Client: The target is bacterial single-stranded DNA-binding protein, with this sequence: MFKRGENKVILMGRAGKDAELRYTPNGTAIASLTLATEISYKDSDDREKKETEWHDIVIFGKKAEAAGKYFKKGMMLYFVGRIRNNKWEGNDGVMRSNKEIVIDNDGEMQMLPGSGPKQASGQHQSGSNQQDEPPFPDASDYPQAKV

The starting binder is: SYLQAVEMAVELLDNAPVKRAFRRAKEAYERGDLRAARDALRELYRVAERVRGQLDPSTFRYNMRMIREFIAEIERRLRQ

The predicted pose of the binder on its target:
Amino acid sequence: MFKRGENKVILMGRAGKDAELRYTPNGTAIASLTLATEISYKDSDDREKKETEWHDIVIFGKKAEAAGKYFKKGMMLYFVGRIRNNKWEGNDGVMRSNKEIVIDNDGEMQMLPGSGPKQASGQHQSGSNQQDEPPFPDASDYPQAKV
Amino acid sequence: SYLQAVEMAVELLDNAPVKRAFRRAKEAYERGDLRAARDALRELYRVAERVRGQLDPSTFRYNMRMIREFIAEIERRLRQ
Repeated sequence: MFKRGENKVILMGRAGKDAELRYTPNGTAIASLTLATEISYKDSDDREKKETEWHDIVIFGKKAEAAGKYFKKGMMLYFVGRIRNNKWEGNDGVMRSNKEIVIDNDGEMQMLPGSGPKQASGQHQSGSNQQDEPPFPDASDYPQAKV
Repeated sequence: SYLQAVEMAVELLDNAPVKRAFRRAKEAYERGDLRAARDALRELYRVAERVRGQLDPSTFRYNMRMIREFIAEIERRLRQ
């Protein structure tokens, strides 16, 4: 099939939590976790700076089952997937969204050996408002996911 | 650890001969029999090489590399 665009993300970083595994009613496995990626650079004063970016990772199918069994907080993980904006309406009627990185059958995931558990630099910040937390992924929201 | 990485690789292949070969390697490694573990991992490599299943080529190549690197780690320990 000829594609009319590219949507590809490559991430390597540390898991912020153990992967959470659930199954849809039709038996499709879905795993969810967070990933911290860190970039170091020197500023204009030659001082080392670090920036941490947090990503929401959603994994489908056989890879999700493996992730649920093996991916633990602090592990160094490698992913190739695609960006999807997930949207929902909060109980207050306000539309919210977040960015997710989707790993389906065409995606890649690797557990990098030799890395011990480490807390990622910086803390993942979430709002105190319950409306800011996305719901757990549902396969019906990902019609293009290949399982 | 290399053991965990290889175990996940074996699970993703989902093949009974591959799983049996890995079980032998894991049991030998955990009891400290490094020569038996190395020999079992070499057999795992041969069996897995013939079985790609439904994995994409990049994941398959990475998985095979992890088996080779585990063998190399054991060989280094055997030389000490």

Consultant: Every structure and every shift in binding discussed here is a computed prediction, with no measurement to confirm it.

Client: Are the binder changes Glu11Val, Ser58His and Tyr62Phe together expected to enhance or reduce affinity?

Consultant: They are expected to reduce it. Helix 1 trades a negative charge for a small branched side chain, while helix 4 gains an imidazole at 58 and loses a hydroxyl at 62. Neither design has a reliable placement on the target, so contacts cannot explain the drop. The starting design remains the current lead.

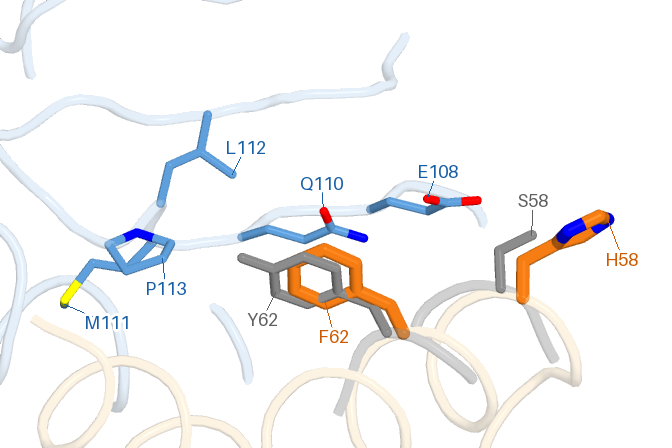
Binder changes Tyr62Phe and Ser58His, with old side chains in gray, new ones in orange, and target residues including Glu108, Gln110 and Met111 in blue. Dashes in these pictures mark polar contacts in a single prediction; a bond that most other predictions lack is treated as absent in the text.

Client: Is Gln4Pro a gain or a loss for binding?

Consultant: Seemingly neither; the prediction is a wash. This variant can be placed on the target, where its helix 1 proline only grazes target Met111. Proline is often tolerated near the start of a helix, which may be why it costs nothing evident. The change is not kept.

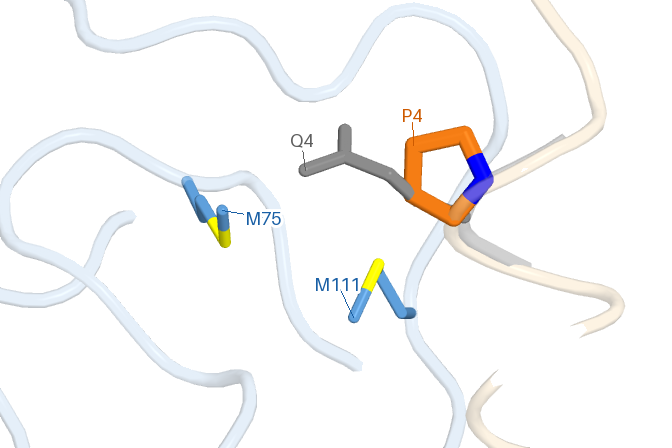
Binder change Gln4Pro, with target Met75 and Met111.

Client: Do Met8Phe, Ser58Arg and Tyr62Phe leave binding unchanged?

Consultant: Yes, predicted binding is about the same. This step puts a rigid ring in helix 1, and adds a positive charge and removes the tyrosine hydroxyl in helix 4. The binder's position is uncertain before and after, and I cannot tell whether the changes are each neutral or cancel out. None carries forward.

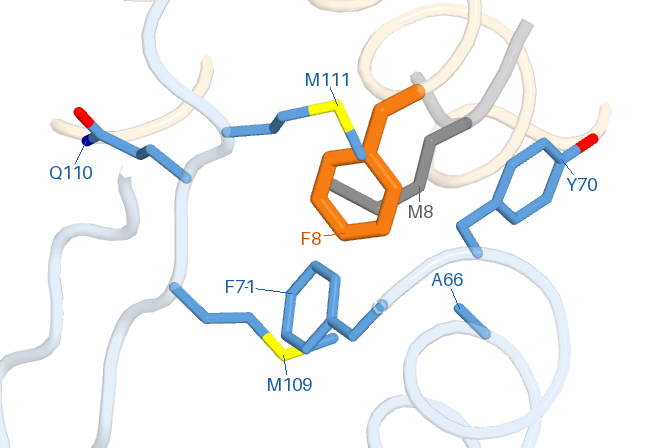
Binder change Met8Phe, with target residues including Ala66, Tyr70, Phe71 and Met111.

Client: Would Tyr2Phe, Ala5Gly and Asp14Leu tighten or loosen the grip on the target?

Consultant: Loosen it, according to the prediction, so the current lead stays. There are no trustworthy contacts to compare. Glycine may destabilize helix 1, and leucine removes a charge from the following loop, but no single change can be blamed.

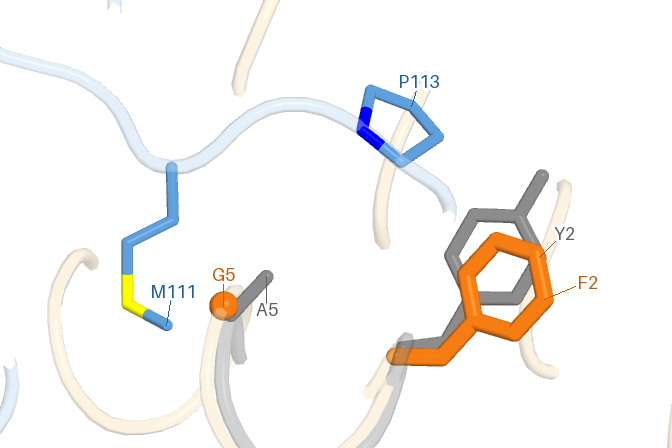
Binder changes Tyr2Phe and Ala5Gly, with target Met111 and Pro113.

Client: Will the target be bound less tightly after Gln4Asn, Glu11Gly and Tyr62Ile?

Consultant: Yes, less tightly, as modelled, and the changes are dropped. Asparagine and glycine both favor a helix less than the residues they replace, so helix 1 may suffer, while helix 4 loses an aromatic ring. Without a settled binding arrangement, that remains conjecture.

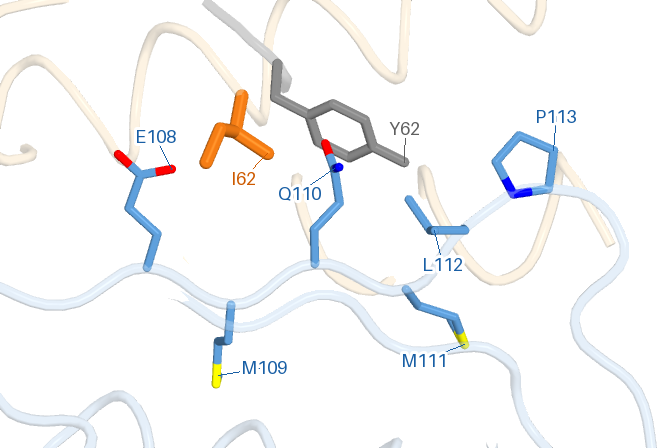
Binder change Tyr62Ile, with the target stretch from Glu108 to Pro113.

Client: How would Met8Asn change the interaction with the target?

Consultant: It is predicted to weaken it. A flexible, nonpolar side chain in helix 1 becomes a short polar amide. Losing hydrophobic surface is a plausible cause, although neither design docks convincingly. Met8 stays.

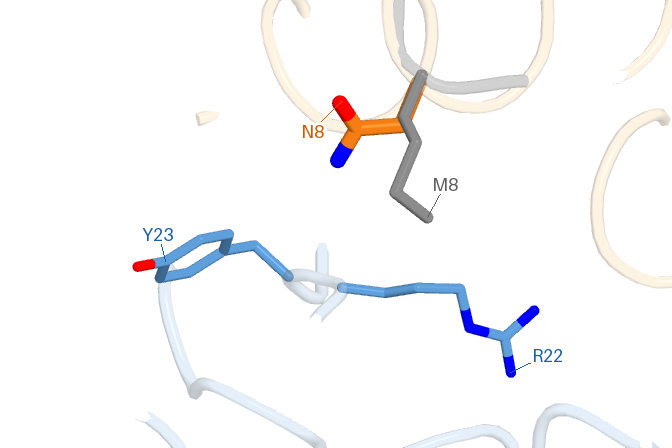
Binder change Met8Asn, with the old binder laid onto the new pose beside target Arg22 and Tyr23.

Client: Is Met8Val expected to enhance or reduce affinity?

Consultant: It is expected to reduce it, and Met8 again stays. Contacts remain undefined, but valine is nonpolar, so hydrophobicity alone seems insufficient here. Both valine and asparagine are shorter than methionine and less suited to a helix, and either property could matter.

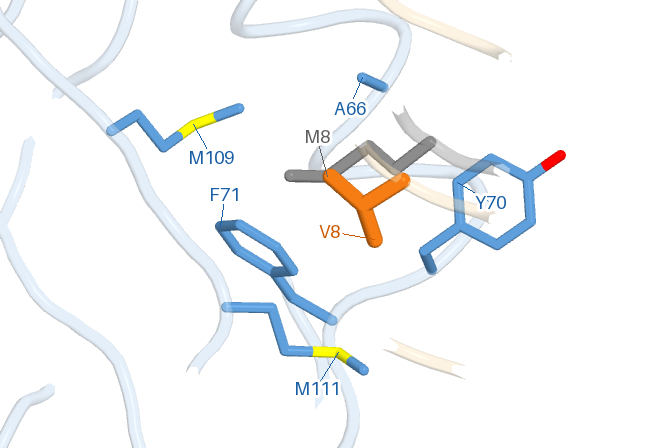
Binder change Met8Val, with target residues including Ala66, Tyr70 and Phe71.

Client: Is the variant with Ser1Lys, Glu7Asn and Tyr62Met a gain or a loss?

Consultant: A predicted loss, so it is set aside. The binder's amino-terminal region becomes more positive, and helix 4 swaps a ring for a flexible chain. With no dependable picture of either complex, the cause is unresolved.

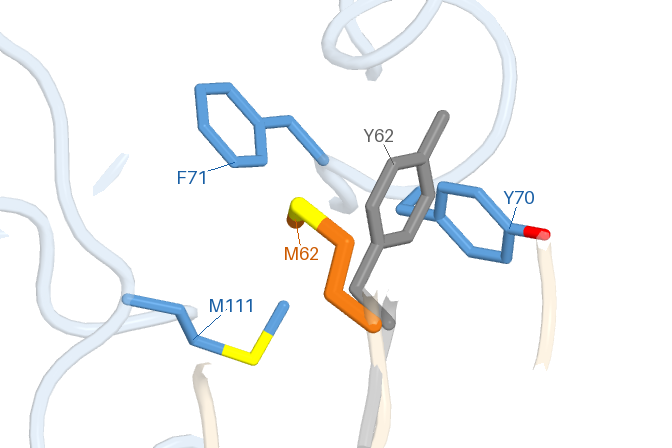
Binder change Tyr62Met, with the old binder laid onto the new pose beside target Tyr70, Phe71 and Met111.

Client: Does Glu7Ile leave binding unchanged?

Consultant: No, computed binding goes down. Isoleucine cannot make the side-chain hydrogen bonds available to glutamate, so this helix 1 position may prefer a polar group, though there are no firm contacts to show it. The starting design is still the current lead.

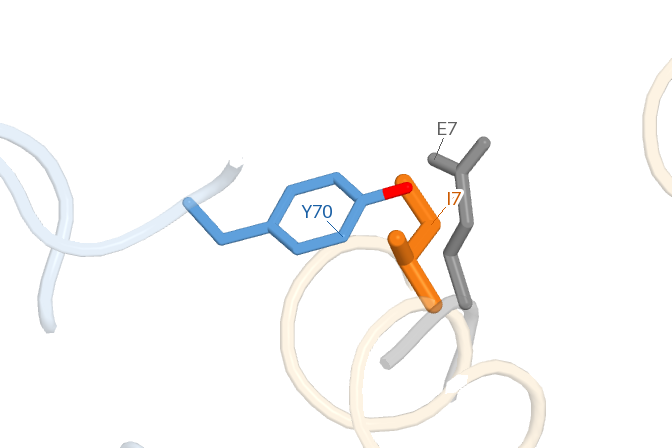
Binder change Glu7Ile, with target Tyr70.

Client: Would Glu11Phe tighten or loosen the grip?

Consultant: It is predicted to tighten it greatly. The binder now takes a well-defined position, with Phe11 of helix 1 resting against target Lys62, Glu65, Ala66, Lys69 and Tyr70, and its backbone hydrogen bonding to that Lys62.

The ring probably suits this patch because the small alanine leaves room, while the carbon chains of the charged neighbors offer nonpolar surface. The old glutamate may also have been repelled by target Glu65. This single change makes the new current lead.

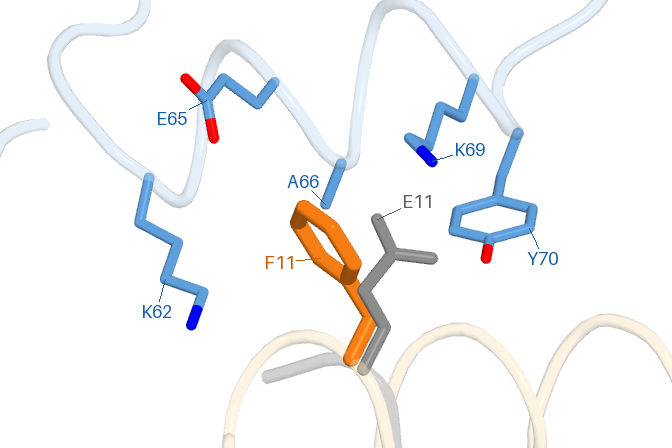
Binder change Glu11Phe, with target Lys62, Glu65, Ala66, Lys69 and Tyr70.

Client: Will the target be bound less tightly after Asp14Ser?

Consultant: No, about equally tightly in the prediction. Binder Asp14, in the loop after helix 1, lies against target Lys62 and forms a salt bridge with it. Serine makes a hydrogen bond to the same lysine, which seems an adequate substitute. With no clear gain, Asp14 stays.

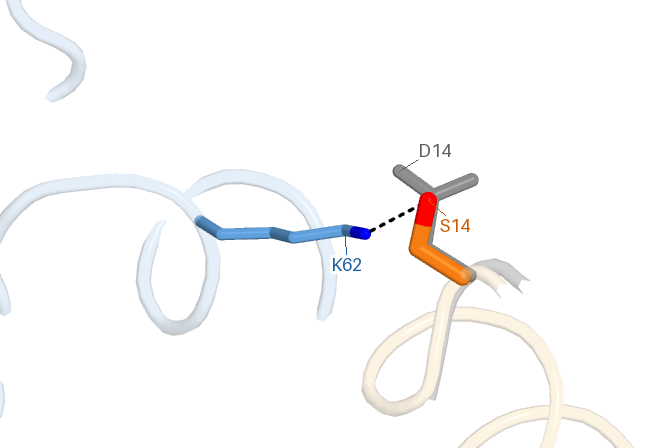
Binder change Asp14Ser, with target Lys62.

Client: How would Glu7Tyr, Phe11Glu and Asp14Tyr change the interaction?

Consultant: They would weaken it greatly, as modelled. In the current lead, binder Glu7 touches target Tyr70, Phe11 covers the patch around target Ala66, and Asp14 pairs with target Lys62. The variant no longer has a clear placement and is discarded. Undoing Glu11Phe is the likeliest cause, given its effect alone, but the two tyrosines may contribute.

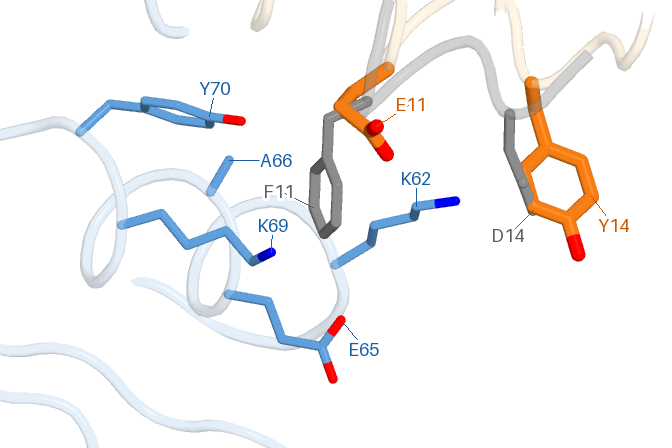
Binder changes Phe11Glu and Asp14Tyr, with the variant laid onto the earlier pose beside target residues including Lys62, Glu65 and Tyr70.

Client: Are Tyr2Gln, Met8Glu and Phe11Val expected to enhance or reduce affinity?

Consultant: They are expected to reduce it sharply. Binder Tyr2 normally leans on target Pro113, and Met8 nestles among target Ala66, Tyr70, Phe71 and Met111. The variant puts a charge where that nonpolar contact was, removes the rings at 2 and 11, and loses its defined position. Any of the three could be responsible, and none is kept.

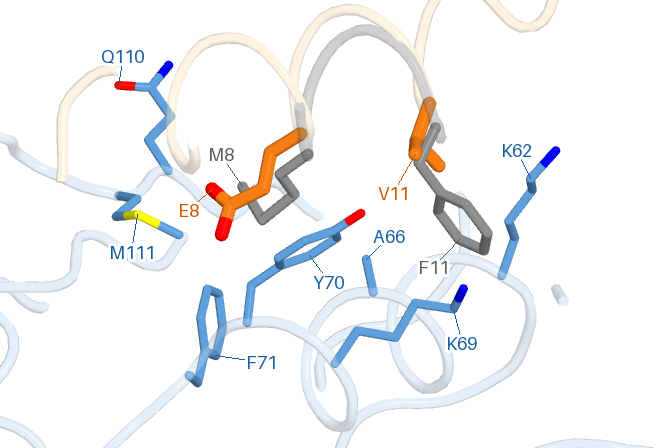
Binder changes Phe11Val and Met8Glu, with the variant laid onto the earlier pose beside target residues including Ala66, Tyr70, Phe71 and Met111.

Client: Is Phe11Tyr a gain or a loss for binding?

Consultant: Seemingly a loss, going by the prediction. Tyrosine touches the same target residues and adds a hydrogen bond to target Glu65, but the backbone hydrogen bond to target Lys62 disappears. The hydroxyl may shift the helix, or cost more to pull out of water than its new bond repays. An added hydrogen bond need not be an improvement, and Phe11 stays.

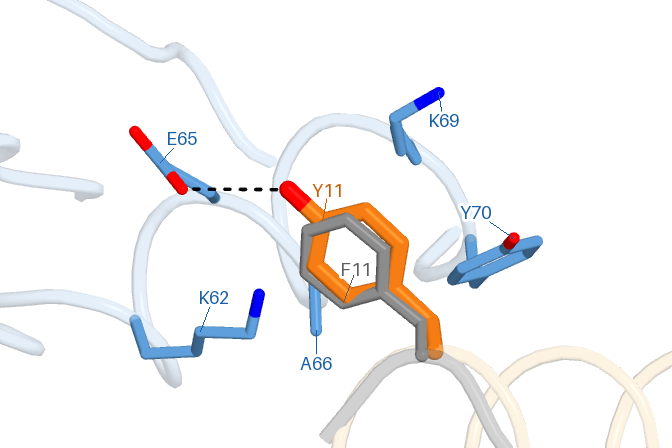
Binder change Phe11Tyr, with target Lys62, Glu65, Ala66, Lys69 and Tyr70.

Client: Do Ser1Trp, Glu7Leu and Leu12Tyr leave binding unchanged?

Consultant: No, predicted binding falls steeply. Beforehand, binder Ser1 just brushes target Met111 and Pro113, Glu7 meets target Tyr70, and Leu12 fits against target Lys62, Lys63 and Ala66. Afterward, the binder cannot be placed reliably. Tyrosine may be too bulky at 12, and leucine at 7 echoes the unfavorable Glu7Ile, but this step separates none of the effects. The current lead stands.

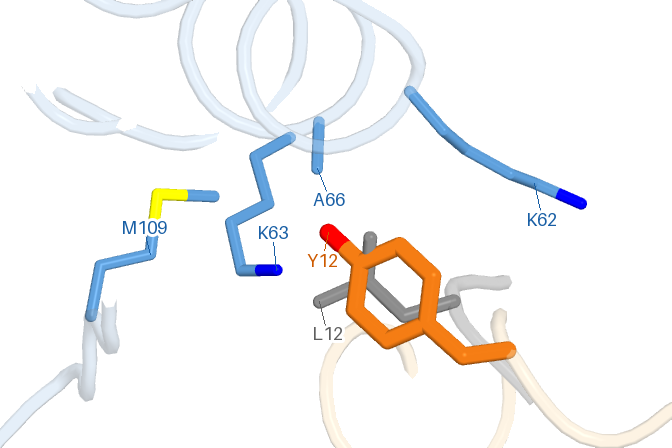
Binder change Leu12Tyr, with the variant laid onto the earlier pose beside target Lys62, Lys63, Ala66 and Met109.

Client: Would Lys19Glu, Met64Gln and Glu69Gln tighten or loosen the grip?

Consultant: They are predicted to tighten it greatly, and all three enter the current lead. Yet position 19 in helix 2 and positions 64 and 69 in helix 4 make no lasting contact with the target, before or after.

The differences appear elsewhere. Binder Gln4 moves from target Met111 to Tyr70, binder Glu7 gains a hydrogen bond to that tyrosine, and binder Arg65 gains one to target Gln110. Binder Phe11 loses touch with target Lys69. The changes may adjust the bundle's packing or charge balance and so reseat it, but the contacts do not establish how, or which change matters.

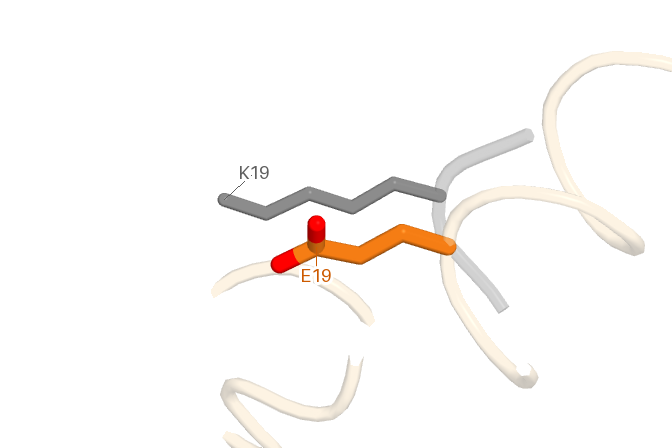
Binder change Lys19Glu, with no target residue near enough to be drawn.

Client: Will the target be bound less tightly after Arg65Leu?

Consultant: No, it is expected to be bound about as tightly. Binder Arg65 in helix 4 hydrogen bonds to target Gln110, whereas leucine makes no persistent contact. That bond therefore seems to contribute little, perhaps because water can replace it. The change is not adopted.

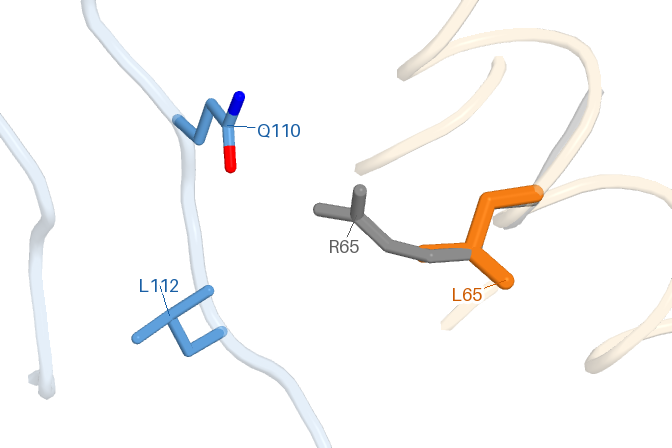
Binder change Arg65Leu, with target Gln110 and Leu112.

Client: Which design comes out best overall?

Consultant: The one carrying Glu11Phe, Lys19Glu, Met64Gln and Glu69Gln. It is predicted to bind far better than the start, with a confidently modelled interface. Its sequence is: SYLQAVEMAVFLLDNAPVERAFRRAKEAYERGDLRAARDALRELYRVAERVRGQLDPSTFRYNQRMIRQFIAEIERRLRQ

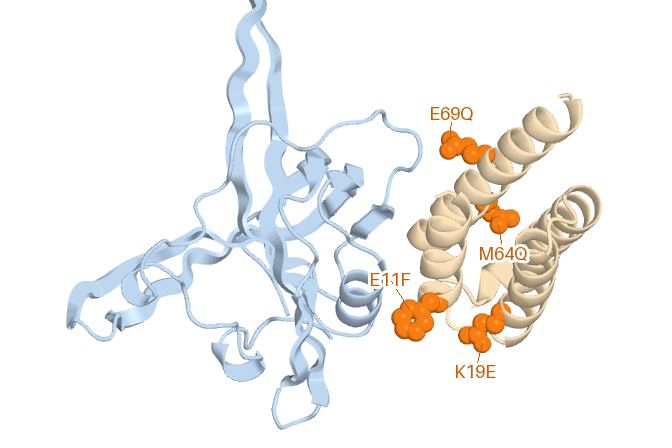
The whole final complex, with the target in pale blue, the binder in pale orange, and side chains that differ from the start as orange spheres.

Client: What does this target want from a binder?

Consultant: The predictions favor a helix with a well-fitted nonpolar face laid across target Lys62, Ala66, Tyr70, Phe71 and Met111. Phenylalanine at binder position 11 has the strongest support. Beside it, a long, flexible methionine at 8 reaches the target's aromatic residues, and leucine at 12 lies against target Lys62 and Lys63.

Around that core, they favor polar partners: glutamate at 7 for target Tyr70, and aspartate or serine at 14 for target Lys62. Binder Tyr2, Ala5 and Met66 gather around target Pro113, and binder Tyr62 hydrogen bonds to the backbone of target Met111, though none of these four is tested alone. Positions outside the interface deserve attention too, given the joint effect of Glu19, Gln64 and Gln69.

The predictions disfavor glutamate or tyrosine at 11 and, in the starting design, asparagine or valine at 8 and isoleucine at 7. Valine at 11, glutamate at 8 and tyrosine at 12 also look risky, although they appear only alongside other changes.